# Reshaping a Helical Minibinder Against a DUF1540 Protein

The target is a DUF1540 domain-containing protein from Nocardioides. The starting design is a 93-residue minibinder built from helices.

Target sequence: MTTMQLPIISMCSVDGCSYNHDHDCHAGAITVTDGTSCGTFVSNGAHDAGVAAHGQVGACHRSDCIHNDKLECRAASVNIGAGDDPADCLTFATA

Starting design: PEKALKFYIEELKNMTSAQRVELPEHLVKTGLASPKEANYLAYIFINANNEEDIIELAKEIGISPEEIVKLMEKAFVSEDYKKVIKEVEKEIQ

In silico complex, binder last:
């Protein structure tokens, strides 16, 4: 995987997530579910769980997205926010 | 500890990014890791290219190399490891 480049989370509006700081994601990496939601979201009552300067999308199970290639997101960056779920991938697109 | 890290780097090189992220999440689901511990692993797994990177990344997040080695051992000797590899490969087809 020496050529792997993963998109950063450029904006996340889920203020209740423990990894969120000022609409930035500080999780090490996230998974997007086949329902296009962030599966990594956690609310533990504190906003000090983040470890990364900018979280990346490590996996996406929404295989009909134009950006998905073998469960990897090939978008330049990803935005997370309210859609059908509170923490939806807003970058999702189909052909 | 240096030998262990070299072994884990070789294992990571054979894993997709999806496998690297899914494995820590499965450890949480099976109770082997806390969400914070899983977050440390995901950060390391996605960003490390060699054993020196693992040490530097661990120092950056404030955990000891001994602790990160223990977390990686949990990940790679678990039934979750085999399950994640198989499930992701099946999903990719």
């Amino acid at each position: 995987m020496t050529t792997m480049q993963l998109p950063i989370i450029s904006m996340c509006s889920v203020d209740g997530c423990s990894y969120n700081h000022d609409h930035d994601c500080h999780a090490g990496a996230i998974t997007v579910t086949d329902g296009t939601s962030c599966g990594t979201f956690v609310s533990n009552g504190a906003h000090d769980a983040g470890v990364a300067a900018h979280g990346q999308v490590g996996a996406c199970h929404r295989s009909d997205c134009i950006h998905n290639d073998k469960l990897e997101c090939r978008a330049a960056s990803v935005n997370i926010g309210a859609g059908d779920d509170p923490a939806d991938c807003l970058t999702f697109a189909t052909a | 500890p240096e030998k262990a890290l070299k072994f884990y780097i070789e294992e990571l090189k054979n894993m997709t990014s999806a496998q690297r992220v899914e494995l820590p999440e499965h450890l949480v689901k099976t109770g082997l890791a806390s969400p914070k511990e899983a977050n440390y692993l995901a950060y390391i797994f996605i960003n490390a290219n060699n054993e020196e990177d693992i040490i530097e990344l661990a120092k950056e997040i404030g955990i000891s190399p001994e602790e990160i080695v223990k977390l990686m051992e949990k990940a790679f000797v678990s039934e979750d490891y085999k399950k994640v590899i198989k499930e992701v490969e099946k999903e990719i087809q």

The binder sits against target loops rich in small residues. Its helix 2 lies along one side, where Ser17 reaches the target's Met4, Leu6, Gly58 and Glu72, Ala18 shares a backbone-to-backbone hydrogen bond with the target's Gly58, and Glu22 and Glu25 bond to the target's His61 and to its Thr31 and Thr40. On helix 3, Asn39, Tyr40 and Tyr43 cover the target's Gly28 and Val51 region. Near the binder's C-terminus, Glu91 and Ile92 meet the target's His61, Lys70 and Leu71.

All structures and outcomes here are computed, and no experiment has yet tested them. Each variant is compared with the running best, which changes only when a variant replaces it.

## 1. K13E/E25D

K13E on helix 1 and E25D on helix 2 were together predicted to be neutral, and the running best stayed as it was. Residue 13 had no steady target contact with either side chain. Glu25 had hydrogen-bonded to the target's Thr31 and Thr40, whereas Asp25 kept only Thr31. Aspartate has the same charge but is shorter, which probably explains the lost partner.

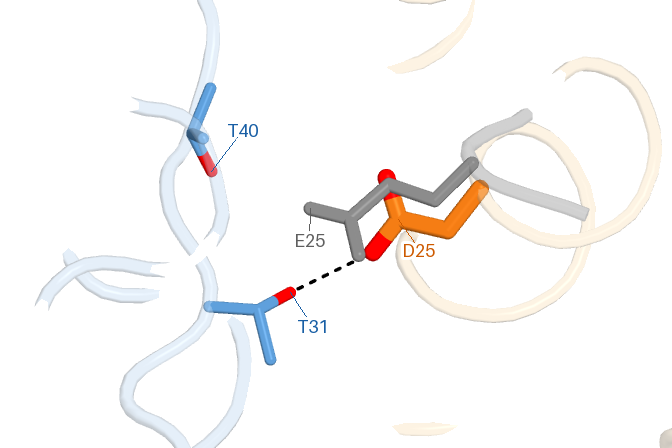
E25D beside the target's Thr31 and Thr40, with the old side chain in gray, the new one in orange and target residues in blue. These views use one predicted model apiece and draw its polar contacts as dashes; a bond that most other predictions lack is treated as absent in the text.

## 2. V21T/V28L

This variant, with both mutations on helix 2, came out ahead in the prediction and became the running best. Val21 had packed on the target's Gly58; Thr21 also reached Ala29, Ile30 and Thr31. Leu28 made light contact with the target's Tyr19, Thr40 and Val42, where Val28 had no steady contact. Leucine's extra length plausibly helps there, but the two mutations were not separated, so neither can claim the gain.

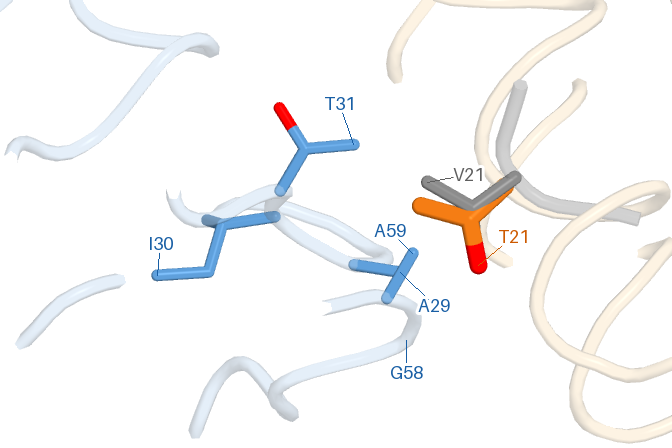
V21T near the target's Ala29, Ile30, Thr31, Gly58 and Ala59.

## 3. N39D/N49S

N39D on helix 3 and N49S in a loop ranked level with the running best, which was kept. Asn39 packed on the target's Tyr19 and Ala27 and hydrogen-bonded to the backbone of His26 and Gly28. Asp39 kept the packing and the Gly28 bond, exchanging His26 for the backbone of Val51. Ser49 lost Asn49's faint touch on the target's first three residues. Similar size and polarity may be why aspartate substitutes so readily.

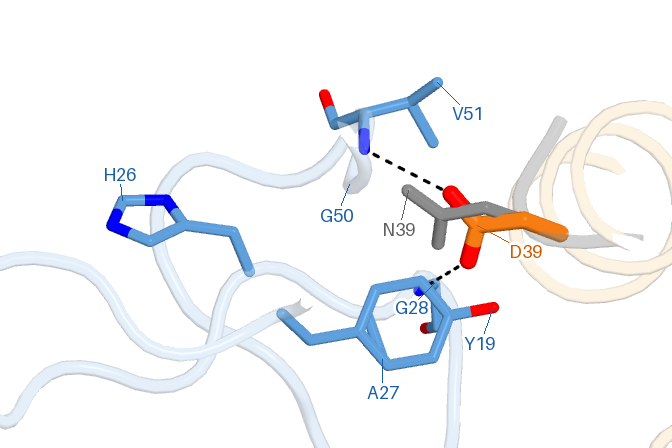
N39D among the target's Tyr19, His26, Ala27, Gly28, Gly50 and Val51.

## 4. K29R/A42L

K29R at helix 2 and A42L on helix 3 were predicted to be tolerated without benefit, so neither was carried forward. Lys29 had hydrogen-bonded to the backbone of the target's Gly39; Arg29, though it carries the same positive charge, held no steady contact. Leu42 packed on the target's Gly28 just as Ala42 had. The larger side chain apparently found no additional partner.

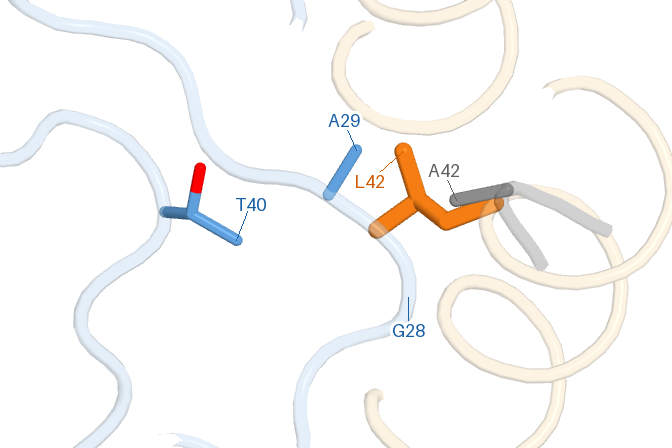
A42L near the target's Gly28, Ala29 and Thr40.

## 5. A48S

A48S, a single mutation in a binder loop, made no real difference in the prediction, and the running best was retained. Neither Ala48 nor Ser48 held a steady contact with the target. Adding a small polar group where nothing is within steady reach would be expected to matter little at the interface.

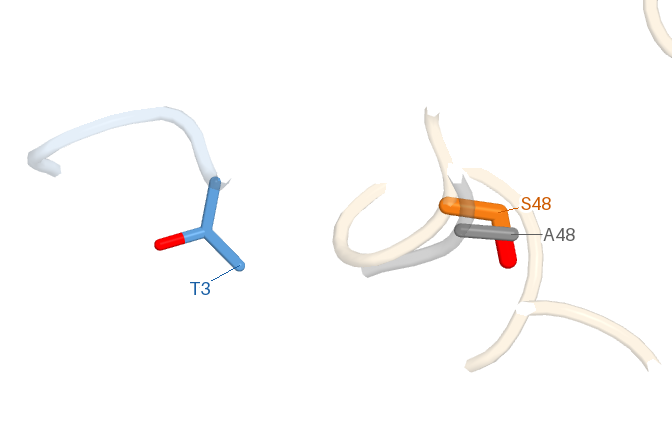
A48S, with the target's Thr3 as the nearest residue drawn.

## 6. E22D/E25Y

These two helix 2 mutations were predicted to be beneficial together, and the variant became the running best. Glu22 had hydrogen-bonded to the target's His61; Asp22 bonded to both His61 and Thr31. Glu25 gave up its hydrogen bonds to the target's Thr31 and Thr40, but Tyr25 packed on both and on Gly39. A broad aromatic ring may suit this patch better than a charged chain, though the result belongs to the pair.

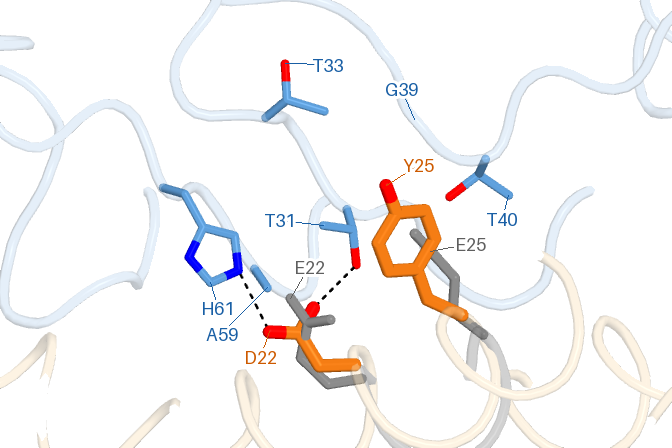
E25Y and E22D facing the target's Thr31, Thr33, Gly39, Thr40, Ala59 and His61.

## 7. P35Y

P35Y, at helix 3, was predicted to be neutral and was not carried forward. Pro35 packed on the target's Val42 while its backbone hydrogen-bonded to Tyr19. Tyr35 kept both contacts and added packing on the target's Ser18, Tyr19, Asn44 and Ala49, plus a hydrogen bond to Asn44. Elsewhere, the binder's Leu28 lost its packing on Thr40. The contacts do not explain why so much new surface brought no gain: more contact is not automatically better predicted binding.

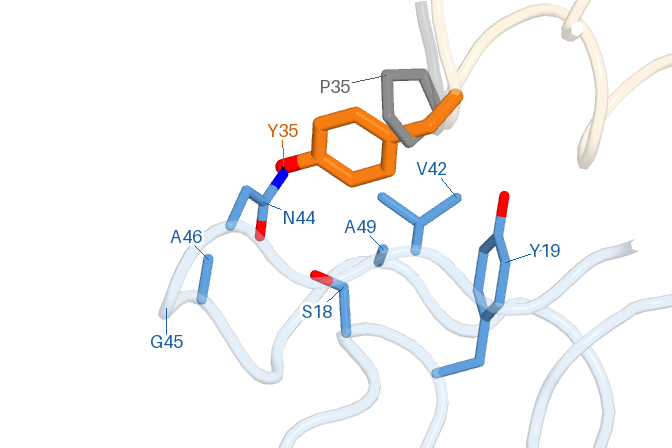
P35Y near the target's Ser18, Tyr19, Val42, Asn44, Gly45, Ala46 and Ala49.

## 8. A18F/K36S

A18F on helix 2 with K36S on helix 3 ranked worse, leaving the running best in place. Phe18 kept Ala18's backbone-to-backbone bond with the target's Gly58 and its packing on Ala59, and it added His61 and Leu71. Yet Tyr25 and Leu28 both lost packing on the target's Thr40, and Glu91 lost its hydrogen bond to His61. The bulk of phenylalanine may have disturbed its neighbors, but Ser36 could have contributed too.

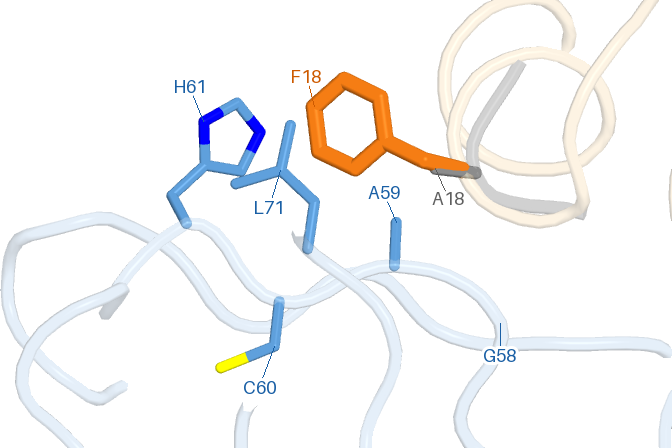
A18F against the target's Gly58, Ala59, Cys60, His61 and Leu71.

## 9. A18R/L28R

Two arginines on helix 2, A18R and L28R, were predicted to be deleterious, and both were dropped. Arg18 packed on the target's Ala59, Leu71 and Glu72, and its backbone bonded to Glu72, but the backbone bond with Gly58 was gone. Arg28 exchanged Leu28's packing on the target's Thr40 and Val42 for hydrogen bonds to the backbone of Thr40 and Phe41. Losing greasy contact at position 28 is one plausible cost; the pair leaves the blame unassigned.

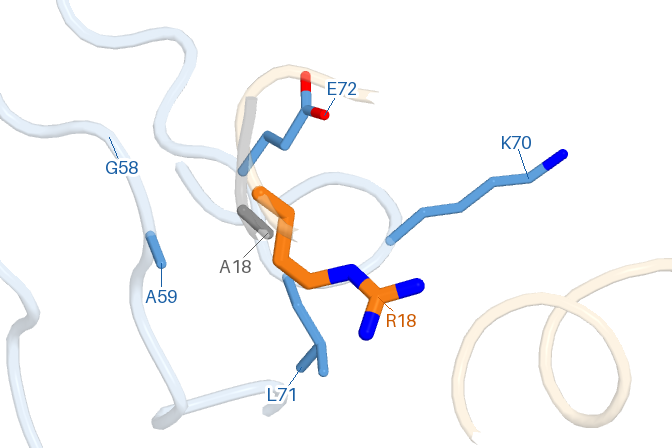
A18R near the target's Gly58, Ala59, Lys70, Leu71 and Glu72.

## 10. D22E/Y43F

D22E on helix 2 and Y43F on helix 3 left the prediction about level, so the running best did not change. Glu22 retained the hydrogen bonds to the target's Thr31 and His61 and also packed on Ala59 and His61. Phe43 packed on the target's Gly28 and Val51, exactly as Tyr43 had. Ala18 lost its contacts with the target's Gly58 and Ala59, yet the ranking held. Tyrosine's hydroxyl seems dispensable at position 43, since it made no recorded bond.

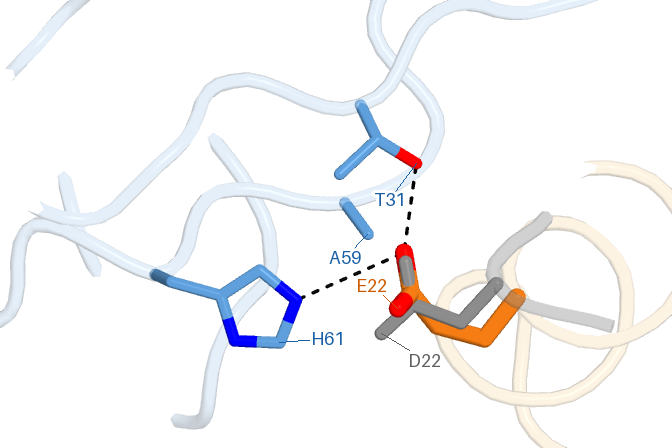
D22E beside the target's Thr31, Ala59 and His61.

## 11. T21Y

T21Y, a lone mutation on helix 2, came out behind in the prediction and was rejected. Thr21 packed on five target residues: Ala29, Ile30, Thr31, Gly58 and Ala59. Tyr21 packed on only Leu6 and Gly58, and the neighboring Ala18 lost its backbone bond with Gly58. With nothing else changed, the drop can be laid to this mutation. Tyrosine is probably too large for the close fit that threonine made.

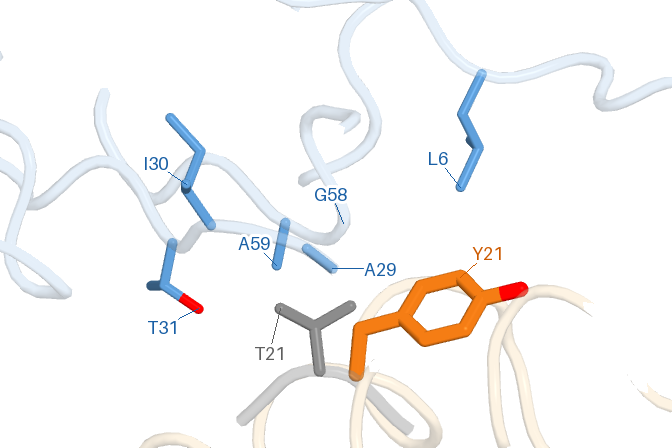
T21Y near the target's Leu6, Ala29, Ile30, Thr31, Gly58 and Ala59.

## 12. N39D/I92M

N39D returned, now joined by I92M on helix 6, and the variant was predicted to be tolerated but no better; the running best stood. Asp39 again packed on the target's Tyr19 and Ala27 and bonded to the backbone of Gly28 and Val51, giving up His26 and Ala49. Met92 packed on the target's Lys70 and Leu71 as Ile92 had. Both swaps preserve the character of the side chain reasonably well, which fits a flat result.

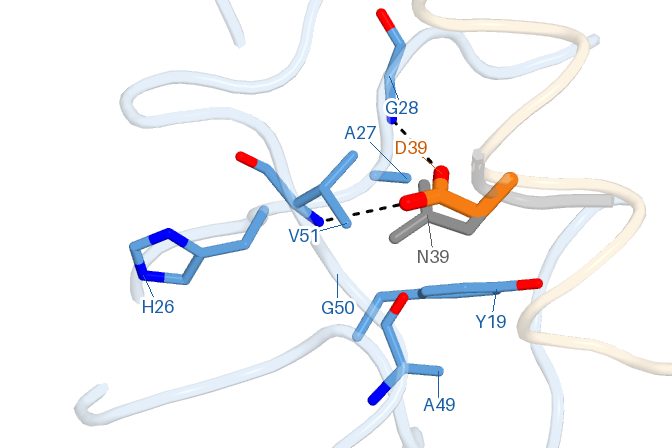
N39D among the target's Tyr19, His26, Ala27, Gly28, Ala49, Gly50 and Val51.

## 13. P1S

P1S, at the binder's first residue, was predicted to be advantageous and became the running best. Neither Pro1 nor Ser1 had a steady contact with the target, so the interface offers no explanation. The mutation stood alone, so the predicted gain is its own, but the reason remains open.

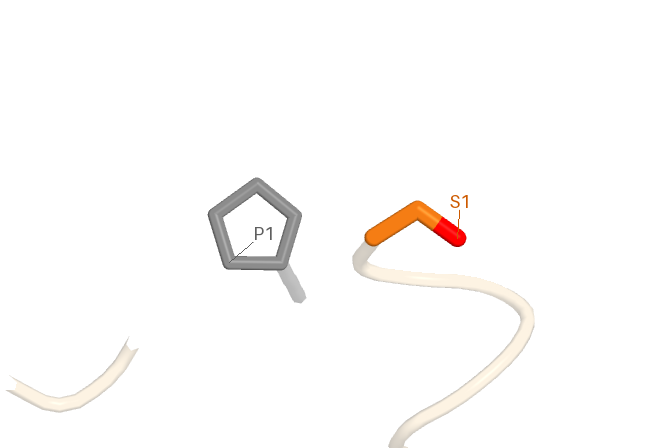
P1S at the start of the binder, with no target residue close enough to be drawn.

## 14. D22Q/Y43G

D22Q on helix 2 and Y43G on helix 3 ranked worse as a pair, and the running best was kept. Gln22 preserved the hydrogen bonds to the target's Thr31 and His61 and packed on Ala59. Gly43, with no side chain, only grazed the target's Gly28 and Val51, where Tyr43 had packed on Gly28 and Ala52. That lost surface may have hurt, as may glycine's tendency to loosen a helix, but glutamine's share is unknown.

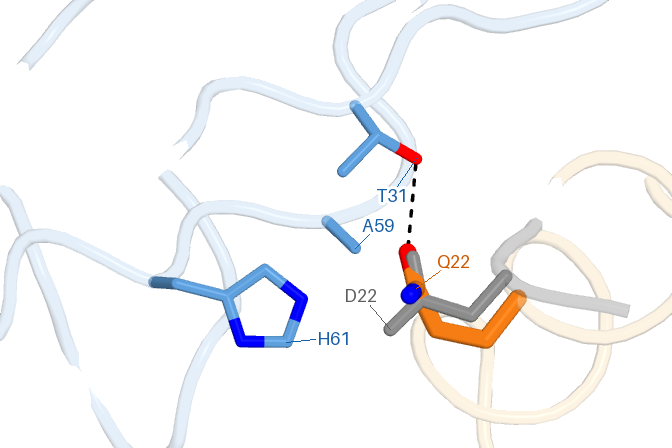
D22Q beside the target's Thr31, Ala59 and His61.

## 15. A18E/Y25H

A18E and Y25H, both on helix 2, were predicted to be strongly damaging, and the running best was untouched. Glu18 kept the backbone bond with the target's Gly58 and gained packing on Leu71, but it placed a negative charge close to the target's Glu72. His25 held only Gly39, losing Tyr25's packing on Thr31 and Thr40. Like-charge repulsion and the lost aromatic surface are both reasonable suspects, and the pairing cannot rank them.

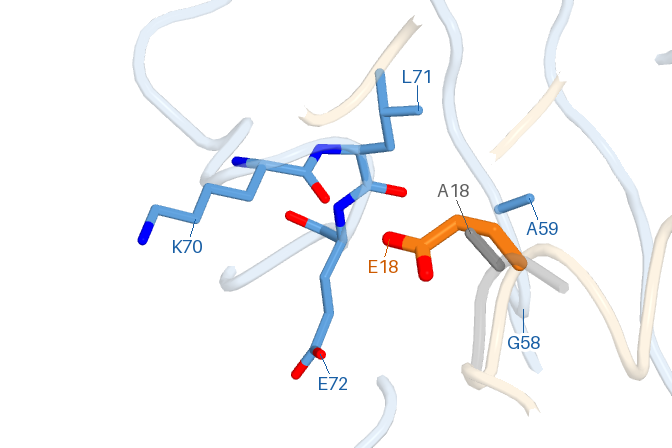
A18E near the target's Gly58, Ala59, Lys70, Leu71 and Glu72.

## 16. Y43V/I92A

Y43V on helix 3 and I92A on helix 6 ranked better together and became the running best. Val43 touched the target's Gly28, Val51 and Ala53 only lightly, where Tyr43 had packed on Gly28 and Ala52. Ala92 still packed on the target's Lys70 and Leu71. Meanwhile, the binder's Lys36 gained a hydrogen bond to the backbone of Gly50 and packing on Val51. Trimming bulk may have let the surfaces settle, but the contacts do not prove it or single out either mutation.

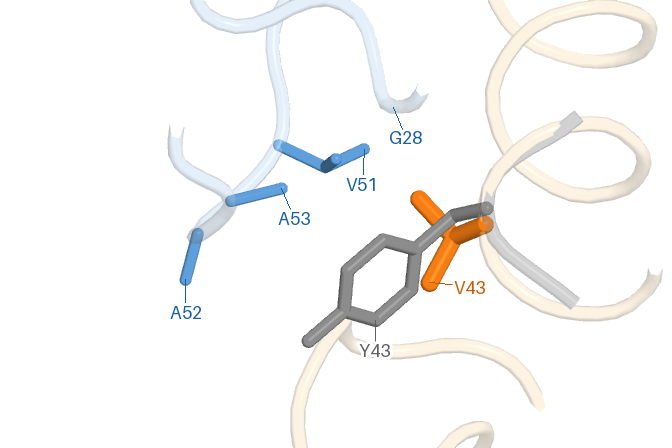
Y43V near the target's Gly28, Val51, Ala52 and Ala53.

## 17. E91L

E91L, alone on helix 6, was predicted to be neutral, so Glu91 stayed. Glu91 hydrogen-bonded to the target's His61 and packed on His61 and Leu71. Leu91 kept only the Leu71 packing. A greasy side chain suits leucine but cannot replace the polar bond to histidine, and these effects may roughly cancel.

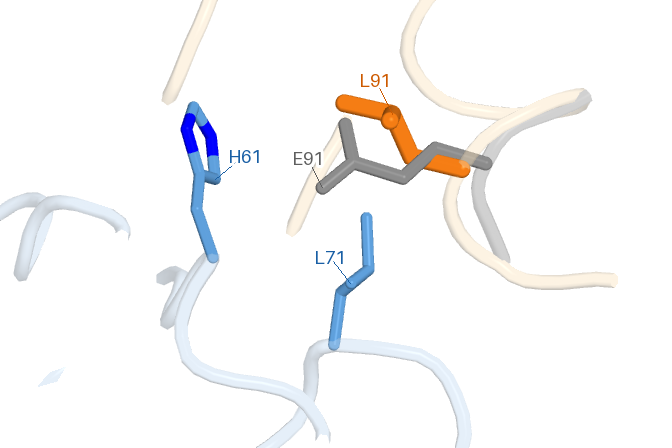
E91L beside the target's His61 and Leu71.

## The best design and what this target wants

The best design overall is the variant from Y43V/I92A. It carries P1S, V21T, E22D, E25Y, V28L, Y43V and I92A, and is predicted to rank far ahead of the starting design.

Final design: SEKALKFYIEELKNMTSAQRTDLPYHLLKTGLASPKEANYLAVIFINANNEEDIIELAKEIGISPEEIVKLMEKAFVSEDYKKVIKEVEKEAQ

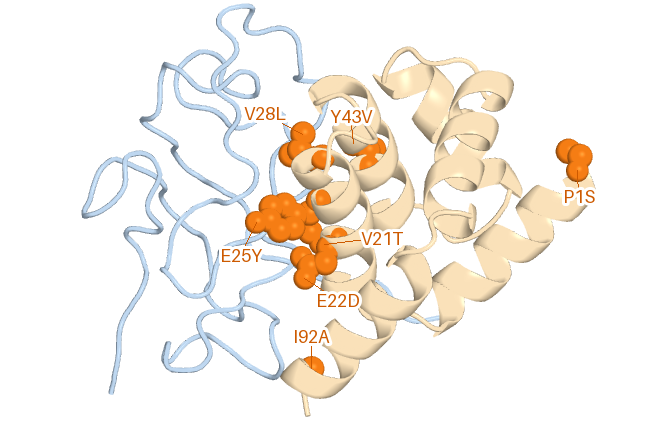
The whole final complex, with the target in pale blue, the binder in pale orange and the side chains that differ from the start as orange spheres.

The predictions favor a helix 2 that fits closely against the target's loops. Position 18 should stay small: phenylalanine, arginine and glutamate all ranked worse there, though always with a partner mutation. Position 21 suits threonine, which touches the target's Ala29, Ile30, Gly58 and Ala59; tyrosine, tested alone, was worse.

Position 22 needs a polar side chain that can reach the target's Thr31 and His61. Aspartate was in a winning pair and glutamate in a neutral one; glutamine made the same bonds in a losing pair, so its own effect is unclear. Position 25 appears to favor tyrosine over the target's Thr31, Gly39 and Thr40, and position 28 a greasy leucine near Thr40 and Val42. Histidine and arginine, respectively, appeared there in losing pairs.

On helix 3, position 39 needs a compact polar side chain for the backbone around the target's Gly28, and asparagine and aspartate serve about equally. Position 43 accepts phenylalanine and perhaps prefers valine, while glycine is a risk. On helix 6, position 92 needs only modest nonpolar contact with the target's Lys70 and Leu71, and position 91 tolerates either glutamate or leucine.

What to avoid is bulk pressed into tight spots, negative charge near the target's Glu72, and the assumption that more contacts mean a better binder. P35Y gained many for no predicted benefit, while P1S improved the prediction without touching the target.